Target, the head-tail joining protein: MTTQKPNNTNDRLTQRELIDKAFTYLNAFKRHRALAHIKRNERDYEKANYHEMRAYQTFDSLELSLRAIQRGQRDLDGGDE

Starting antibody Fv, numbered sequentially along each chain: VH: QVQLQESGPGLVAPSQSLSITCTVSGFSITGKILNWVRQPPGKGLEWLGMIAGDRVKSYNSALKSRLSISKDNSKSQVFLKMNSLHTDDTARYYCARLQLFSKHYWGQGTTLTVSS VL: DIVLTQSPASLSASVGETVTITCRASGNVDNELAWYQQKQGKSPQLLVYYASSLADGVPSRFSGSGSGTQYSLKINSLQPDDFGSYYCQHYGSMHYTFGGGTKLEIK

Predicted complex (target, then binder):
Amino acid sequence: MTTQKPNNTNDRLTQRELIDKAFTYLNAFKRHRALAHIKRNERDYEKANYHEMRAYQTFDSLELSLRAIQRGQRDLDGGDE
Amino acid sequence: QVQLQESGPGLVAPSQSLSITCTVSGFSITGKILNWVRQPPGKGLEWLGMIAGDRVKSYNSALKSRLSISKDNSKSQVFLKMNSLHTDDTARYYCARLQLFSKHYWGQGTTLTVSS
Amino acid sequence: DIVLTQSPASLSASVGETVTITCRASGNVDNELAWYQQKQGKSPQLLVYYASSLADGVPSRFSGSGSGTQYSLKINSLQPDDFGSYYCQHYGSMHYTFGGGTKLEIK
């Protein structure tokens, strides 16, 4: 049967897609942090708390995308383990 | 090795309160989002809530008035409390680390039976 | 809160068949949708995230697709180990939600 090539790429995000996702999450994180601060200053605590949670969620996603990029770079550098 | 382990009372009478502890090893829970999910026998998964920090929490809208999630970073523990239990709160309760791009981590779950 | 409606609720199929499970969202979830497999007596396991990306270690016979409010999980060439329950999940808001589940039984 077939060689084990690009099919893994179709099943996972490529390095380029991972980088694009990382920037998307970074921008969302910055936006949510700013909105949380603004809404807290306005004493809209419901919206402030919403944006703070979204900031946590997007930062978590950013960290994971960066770790995935790091793993992919090790694979490209010839790490067979 | 990442491990999440739930411990709870097993059997509780209606109208009483539930307290379940999730003990985490293999990673630091500081600044991390942890989730609670339950599954009644023979039924589907129901998300209960999540916690990132003492002030940053979210709860299932239908259950919010009865739920409280907290954590103790130094003990590596996450806590679920639920008040005013009904028989339909009978379920297996899981704590979970739900991450994108990587393996999710779930505990084995602990069974709660609410019965007279 | 987003409501996820899975179809079918249960499904019987033979080894080697291809099946498709659908998940309809009450509003746009912008591909922030995951699929889980739960085998009897086990915790759920992630299959797909971001609508179509396979989790590590998941066989390529699984595939996710869709956009907006309509999503699908396709399982090609069913194996005996594939039967169990399947759930879609939305994670792109402050409140996570699961679909009602699909029980897949082998004929």

All structures and mutation effects here are inferred from computational predictions, not measured.

## Round 1: CDR-L2

Light-chain Ser53 has no stable contact with the target. What does p.Ser53Pro do?

It is predicted to be neutral and is dropped. Proline rests against target Leu13, apparently adding little.

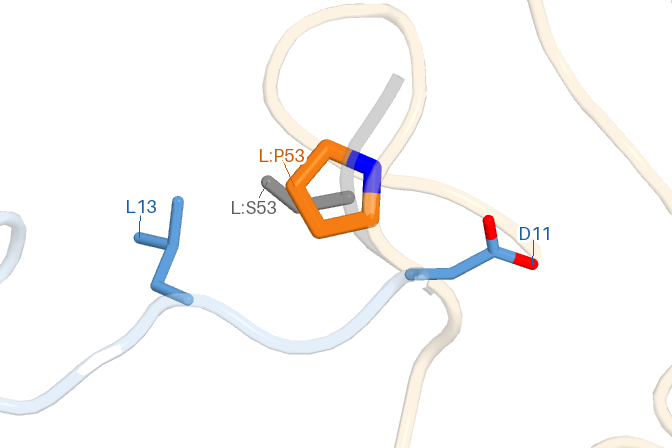
Light-chain p.Ser53Pro, with the old side chain gray, the new one orange, and target Asp11 and Leu13 blue. These views use one predicted model apiece and draw its polar contacts as dashes; the discussion ignores those that don't recur across predictions.

## Round 2: CDR-H1 and CDR-L1

Heavy-chain Ile33 lies against target Tyr56 and Gln57. How does p.Ile33Val fare with light-chain p.Val29Ile and p.Asn31Gly, both at noncontacting positions?

The ranking hardly moves, and the starting design stays. In a shifted pose, valine keeps both partners and adds target Met53, suggesting that a smaller hydrophobic residue suffices.

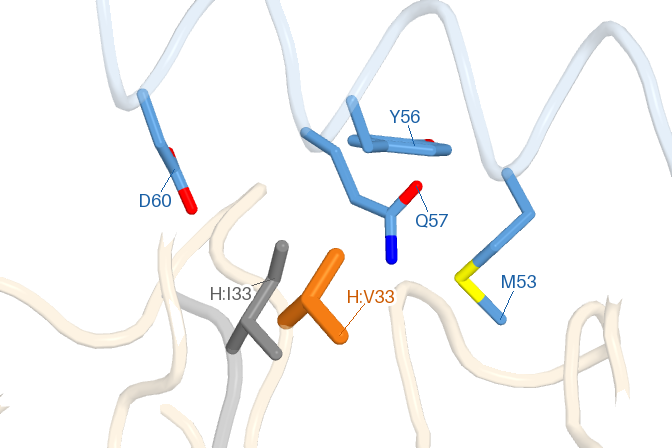
Heavy-chain p.Ile33Val with target Met53, Tyr56 and Gln57.

## Round 3: CDR-L3

Light-chain Ser93 grazes target Arg54 and Gln57. Does p.Ser93Thr matter?

The prediction is neutral, so serine stays. The pose shifts and threonine forms a backbone hydrogen bond with target Gln57, which may merely offset the rearrangement.

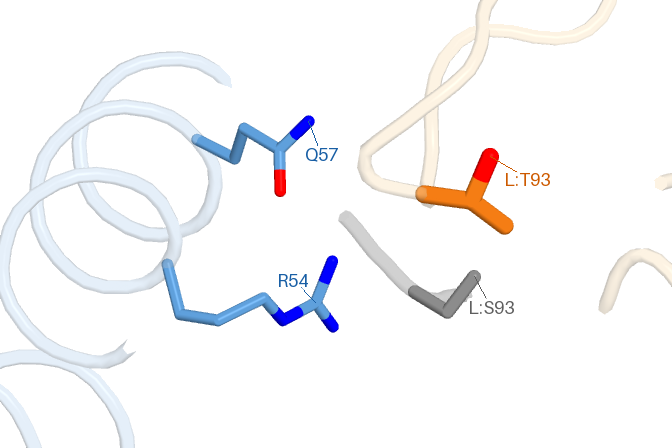
Light-chain p.Ser93Thr with target Arg54 and Gln57.

## Round 4: CDR-H2, CDR-L2 and CDR-L3

Heavy-chain Ser58 brushes target Met53, light-chain Asp56 lacks a stable partner, and light-chain Tyr96 brushes target Gln57. What follows from p.Ser58Arg, p.Asp56Ala and p.Tyr96Phe?

The variant ranks lower and is discarded. It cannot be placed reliably on the target. A charge beside hydrophobic Met53 may be unfavorable, though no mutation is isolated.

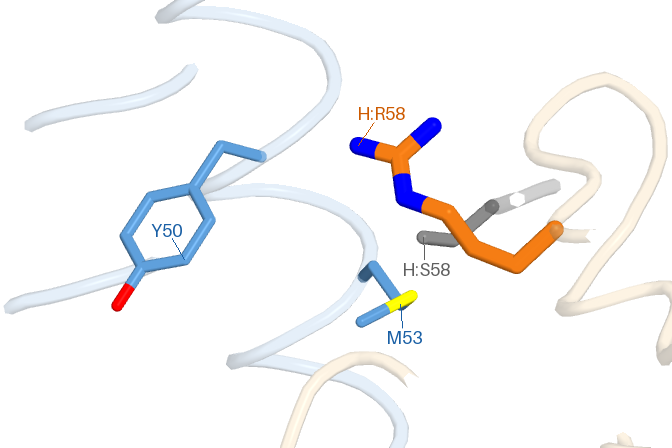
Heavy-chain p.Ser58Arg with target Tyr50 and Met53.

## Round 5: A charge reversal

Heavy-chain Arg97 forms a salt bridge with target Asp60. Light-chain Leu54 touches target Asp11, and light-chain Ser93 grazes target Arg54 and Gln57. What do p.Arg97Glu, p.Leu54Arg and p.Ser93Met do?

Together they are predicted to be neutral and are not kept. The pose shifts, glutamate faces the like-charged Asp60, arginine finds no partner, and methionine makes a backbone hydrogen bond to Gln57. The salt bridge may be dispensable, or its loss compensated.

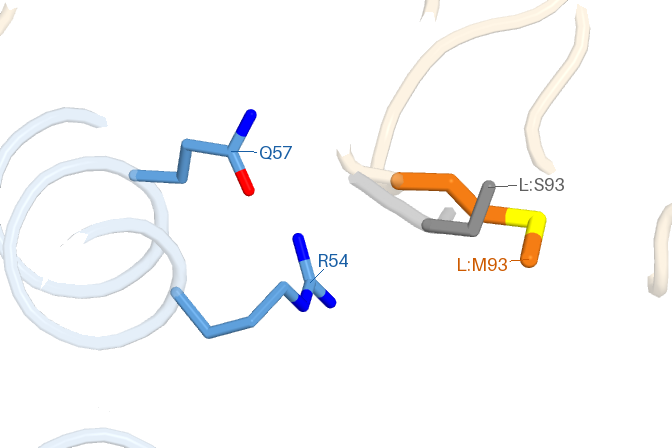
Light-chain p.Ser93Met with target Arg54 and Gln57.

## Round 6: Three aliphatic residues

Heavy-chain Ile33 contacts target Tyr56 and Gln57, heavy-chain Leu100 skims target Tyr25 and Ser61, and light-chain Leu54 meets target Asp11. How do p.Ile33Phe, p.Leu100Thr and p.Leu54Asn fare?

This set is predicted to be deleterious and is dropped. The pose is uncertain, but phenylalanine might crowd the target helix.

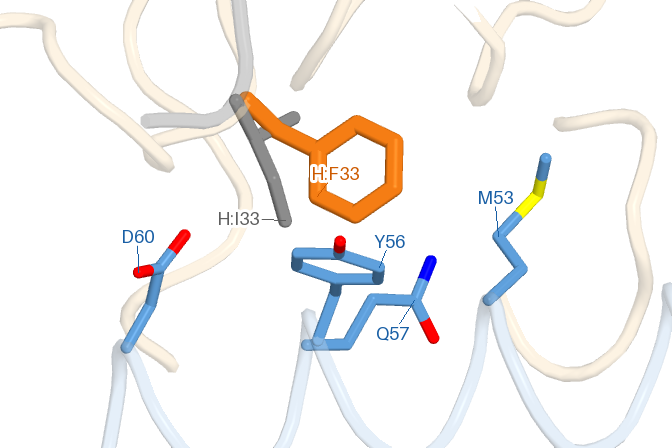
Heavy-chain p.Ile33Phe with target Met53, Tyr56 and Gln57.

## Round 7: CDR-H2, CDR-H3 and CDR-L3

Heavy-chain Val56 rests on target Glu52, Met53 and Tyr56, while heavy-chain Leu98 lacks stable contacts. Light-chain Gly92 makes a backbone hydrogen bond to target Arg54. What about p.Val56Ile, p.Leu98His and p.Gly92Asp?

They rank lower and are rejected. No dependable pose explains why, although replacing glycine could strain its loop.

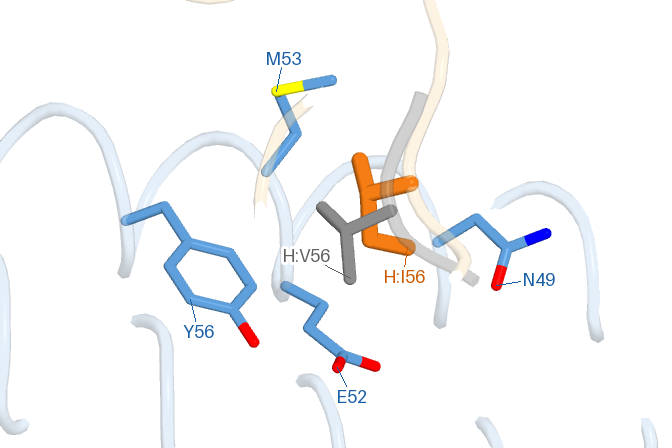
Heavy-chain p.Val56Ile with target Glu52, Met53 and Tyr56.

## Round 8: CDR-H3 and CDR-L3

Heavy-chain Leu100 skims target Tyr25 and Ser61. Light-chain Ser93 and Tyr96 graze target Gln57, the serine also reaching Arg54. What comes of p.Leu100Ile, p.Ser93Gly and p.Tyr96Phe?

The combination ranks higher and becomes the best design so far. All three new residues touch the target only lightly, but the pose shifts, and heavy-chain Arg55 pairs with target Glu52 near Arg40. That salt bridge also appears in neutral rounds, so the contacts leave the gain unexplained.

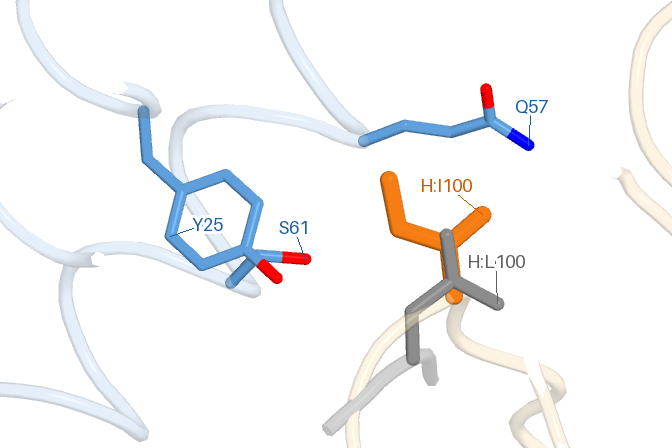
Heavy-chain p.Leu100Ile with target Tyr25, Gln57 and Ser61, the old binder overlaid on the new pose.

## Round 9: CDR-H2 and CDR-H3

Heavy-chain Arg55 and Arg97 pair with target Glu52 and Asp60, respectively, and heavy-chain Phe101 lies against target Tyr25 and Ser61. How do p.Arg55Leu, p.Arg97Tyr and p.Phe101Leu compare?

They rank below the round 8 design, which stays. The placement is unreliable, but removing two salt bridges and an aromatic ring together is a plausible cost.

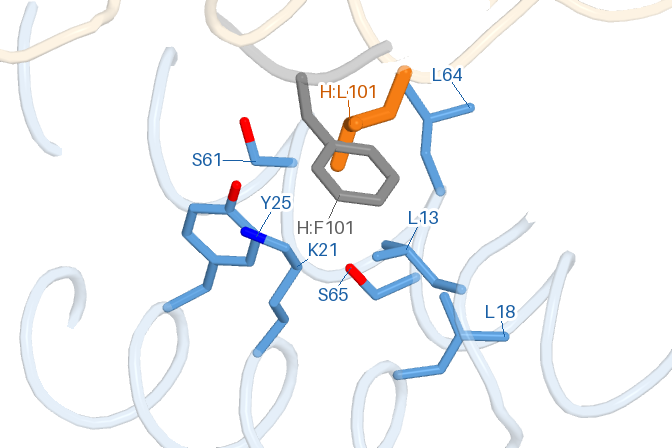
Heavy-chain p.Phe101Leu with target Tyr25, Ser61 and Leu64.

## Round 10: CDR-H2 and CDR-L3

Heavy-chain Val56 now contacts target Asn49 and Glu52. Light-chain Tyr91 brushes target Arg54 and Gln57, and light-chain Gly93 brushes target Met53. What do p.Val56Tyr, p.Tyr91Trp and p.Gly93Leu bring?

They are predicted to be strongly deleterious and are discarded. No convincing pose emerges, perhaps because three larger side chains overfill the interface.

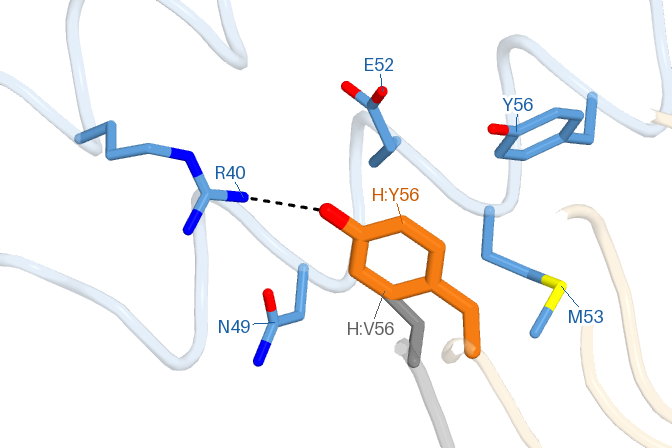
Heavy-chain p.Val56Tyr with target Asn49, Glu52 and Met53.

## Round 11: The heavy-chain loops

Heavy-chain Ile33 touches target Met53, Tyr56 and Gln57, heavy-chain Arg55 pairs with target Glu52, and heavy-chain Gln99 meets target Asp60 and Leu64. What happens with p.Ile33Trp, p.Arg55Leu and p.Gln99Lys?

The variant ranks far lower and is dropped. Its pose is unresolved. As in round 6, an aromatic residue at heavy-chain position 33 may be too bulky, though the other mutations could contribute.

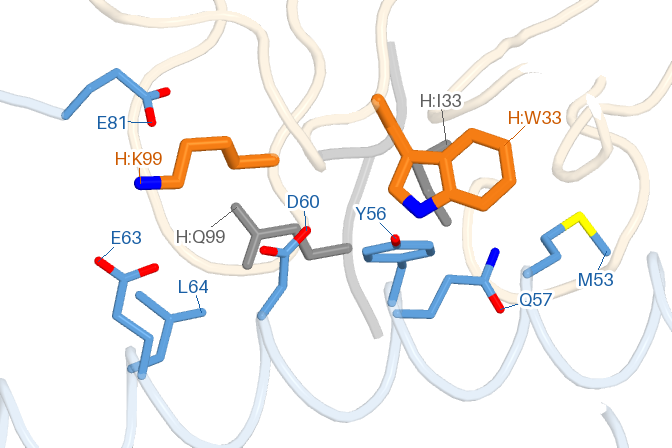
Heavy-chain p.Ile33Trp and p.Gln99Lys with target Met53, Tyr56, Asp60 and Leu64.

## Round 12: Two arginines and a leucine

Heavy-chain Arg55 and Arg97 still pair with target Glu52 and Asp60, while light-chain Leu54 now lacks a partner. How do p.Arg55Tyr, p.Arg97Lys and p.Leu54Ile fare?

A lower ranking leaves the best design so far unchanged. Lysine preserves the Asp60 bridge, while tyrosine and isoleucine make no lasting contact. Losing the Arg55 interactions may be responsible.

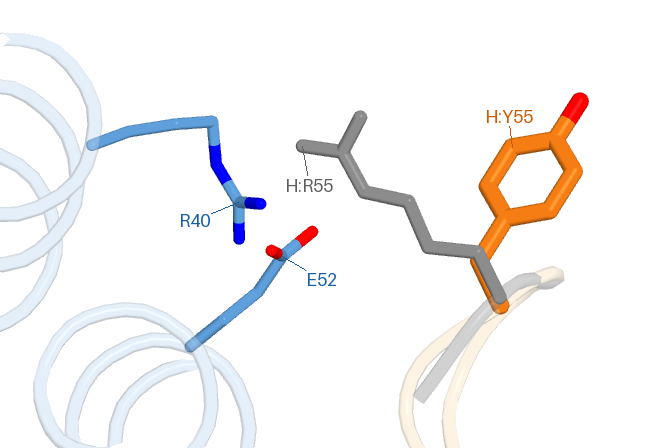
Heavy-chain p.Arg55Tyr with target Arg40 and Glu52.

## Round 13: CDR-H1, CDR-H3 and CDR-L3

Heavy-chain Ile33 contacts target Met53, Tyr56 and Gln57, heavy-chain Lys103 has no stable partner, and light-chain Tyr91 grazes target Arg54 and Gln57. What follows from p.Ile33Val, p.Lys103Leu and p.Tyr91Ser?

The set is predicted to be beneficial and is carried forward. Valine sits on Met53, leucine remains unengaged, and serine skims Arg54. The pose shifts, bringing the heavy-chain and target N-termini together and breaking the bridge to target Glu52. Smaller side chains may permit this reseating, but none earns individual credit.

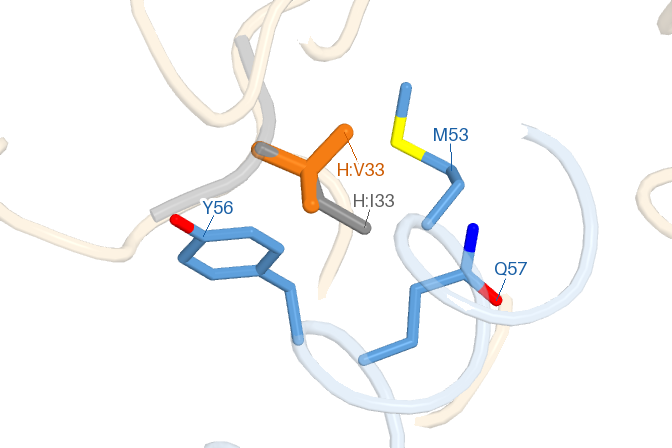
Heavy-chain p.Ile33Val with target Met53, Tyr56 and Gln57, the old binder overlaid on the new pose.

## Round 14: CDR-H2, CDR-H3 and CDR-L2

Heavy-chain Tyr105 lies along target Gln4, Pro6 and Asn7, hydrogen-bonding to the Asn7 backbone. Heavy-chain Arg55 brushes target Asn49, and light-chain Leu54 brushes target Arg12. What do p.Tyr105Glu, p.Arg55Ser and p.Leu54Lys do?

They rank lower and are not kept. In a shifted pose, none holds a target contact, and contacts between the N-termini are lost. Removing the tyrosine ring is a likely contributor.

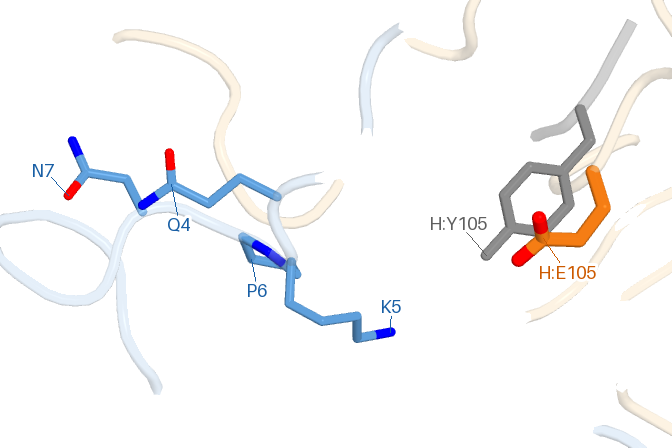
Heavy-chain p.Tyr105Glu with target Gln4, Pro6 and Asn7.

## Round 15: CDR-H2

Heavy-chain Ser58 only just reaches target Met53. What does p.Ser58Met change?

This single mutation ranks higher and is kept. Methionine nestles against target Tyr50 and Met53, suggesting that a flexible, nonpolar side chain suits this patch better than serine or the arginine of round 4.

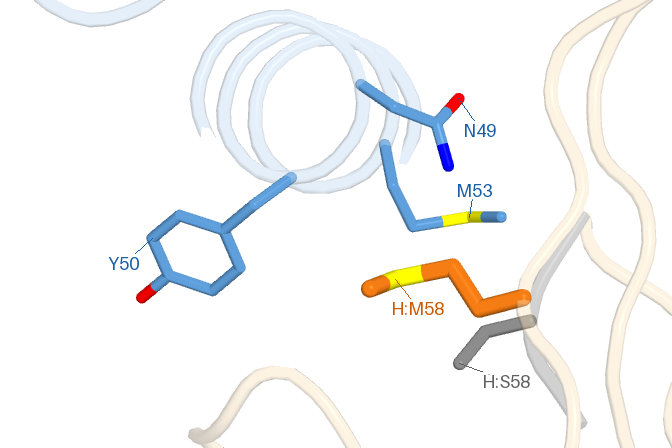
Heavy-chain p.Ser58Met with target Asn49, Tyr50 and Met53.

## Round 16: CDR-H2 and CDR-L3

Heavy-chain Gly53 skims target Tyr56, light-chain His95 lacks stable contacts, and light-chain Phe96 grazes target Gln57. How do p.Gly53Asp, p.His95Ser and the reversion p.Phe96Tyr fare?

Predicted to be beneficial, the trio joins the best design so far. Aspartate lies against Tyr56 and hydrogen-bonds to it, the restored tyrosine hydrogen-bonds to Arg54 and Gln57, and serine stays unengaged. The new polar contacts probably help, though their shares are unknown.

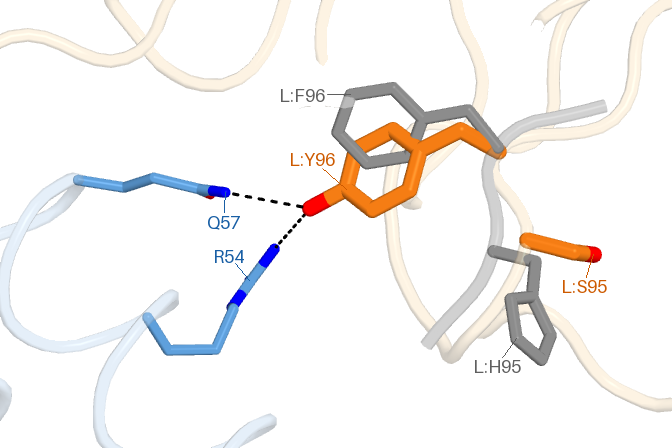
Light-chain p.Phe96Tyr and p.His95Ser with target Arg54 and Gln57.

## Round 17: Three small residues

Heavy-chain Ala52 sits against target Met53 and Tyr56, light-chain Ser52 has no stable partner, and light-chain Gly93 brushes target Tyr50. What comes of p.Ala52Met, p.Ser52Val and p.Gly93Met?

The variant ranks far lower and is rejected. It adopts a different pose, in which heavy-chain Met52 keeps only Met53, light-chain Met93 meets target Leu35, and valine finds no partner. Added bulk may displace the antibody.

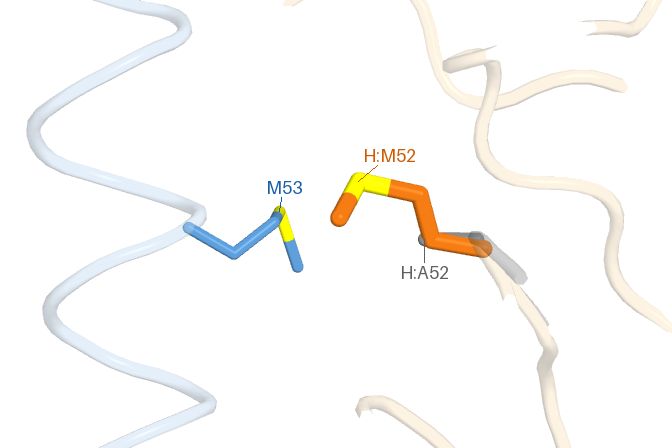
Heavy-chain p.Ala52Met with target Met53, the old binder overlaid on the new pose.

## What the predictions favor

The round 16 design is best overall, ranking far higher than the start with a confidently predicted interface: VH: QVQLQESGPGLVAPSQSLSITCTVSGFSITGKVLNWVRQPPGKGLEWLGMIADDRVKMYNSALKSRLSISKDNSKSQVFLKMNSLHTDDTARYYCARLQIFSLHYWGQGTTLTVSS VL: DIVLTQSPASLSASVGETVTITCRASGNVDNELAWYQQKQGKSPQLLVYYASSLADGVPSRFSGSGSGTQYSLKINSLQPDDFGSYYCQHSGGMSYTFGGGTKLEIK

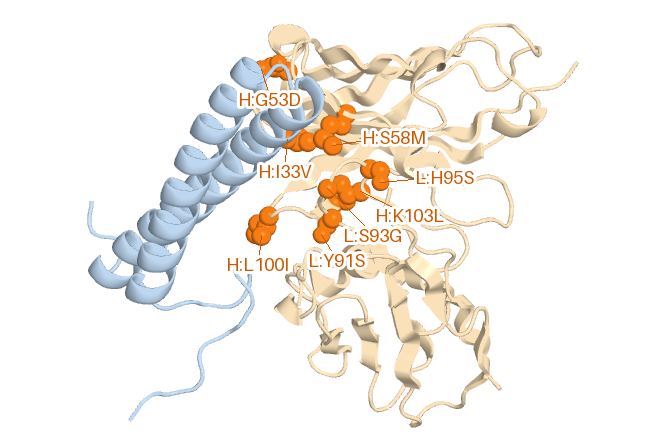
The final complex, with the target pale blue, the binder pale orange, and side chains that differ from the start as orange spheres.

The predictions favor a hydrophobic cover for the target helix around Met53 and Tyr56: compact heavy-chain Val33, Ala52 and Val56, with flexible Met50 and Met58. Only the gain from Met58 is isolated. Heavy-chain Ile100 and aromatic Phe101 extend the packing to target Leu64 and Tyr25.

They also favor polar partners around this patch. Heavy-chain Asp53 hydrogen-bonds to target Tyr56, and light-chain Tyr96 to target Arg54 and Gln57. Heavy-chain Lys32 and Arg97 and light-chain Glu32 complement the charges of target Glu63, Asp60 and Arg54, respectively.

The warnings are tentative because they come from combined mutations. The predictions disfavor bulky residues at heavy-chain positions 33, 52 and 56, arginine at heavy-chain 58, replacing heavy-chain Arg55, Phe101 or Tyr105, and enlarging light-chain residues 91 or 92.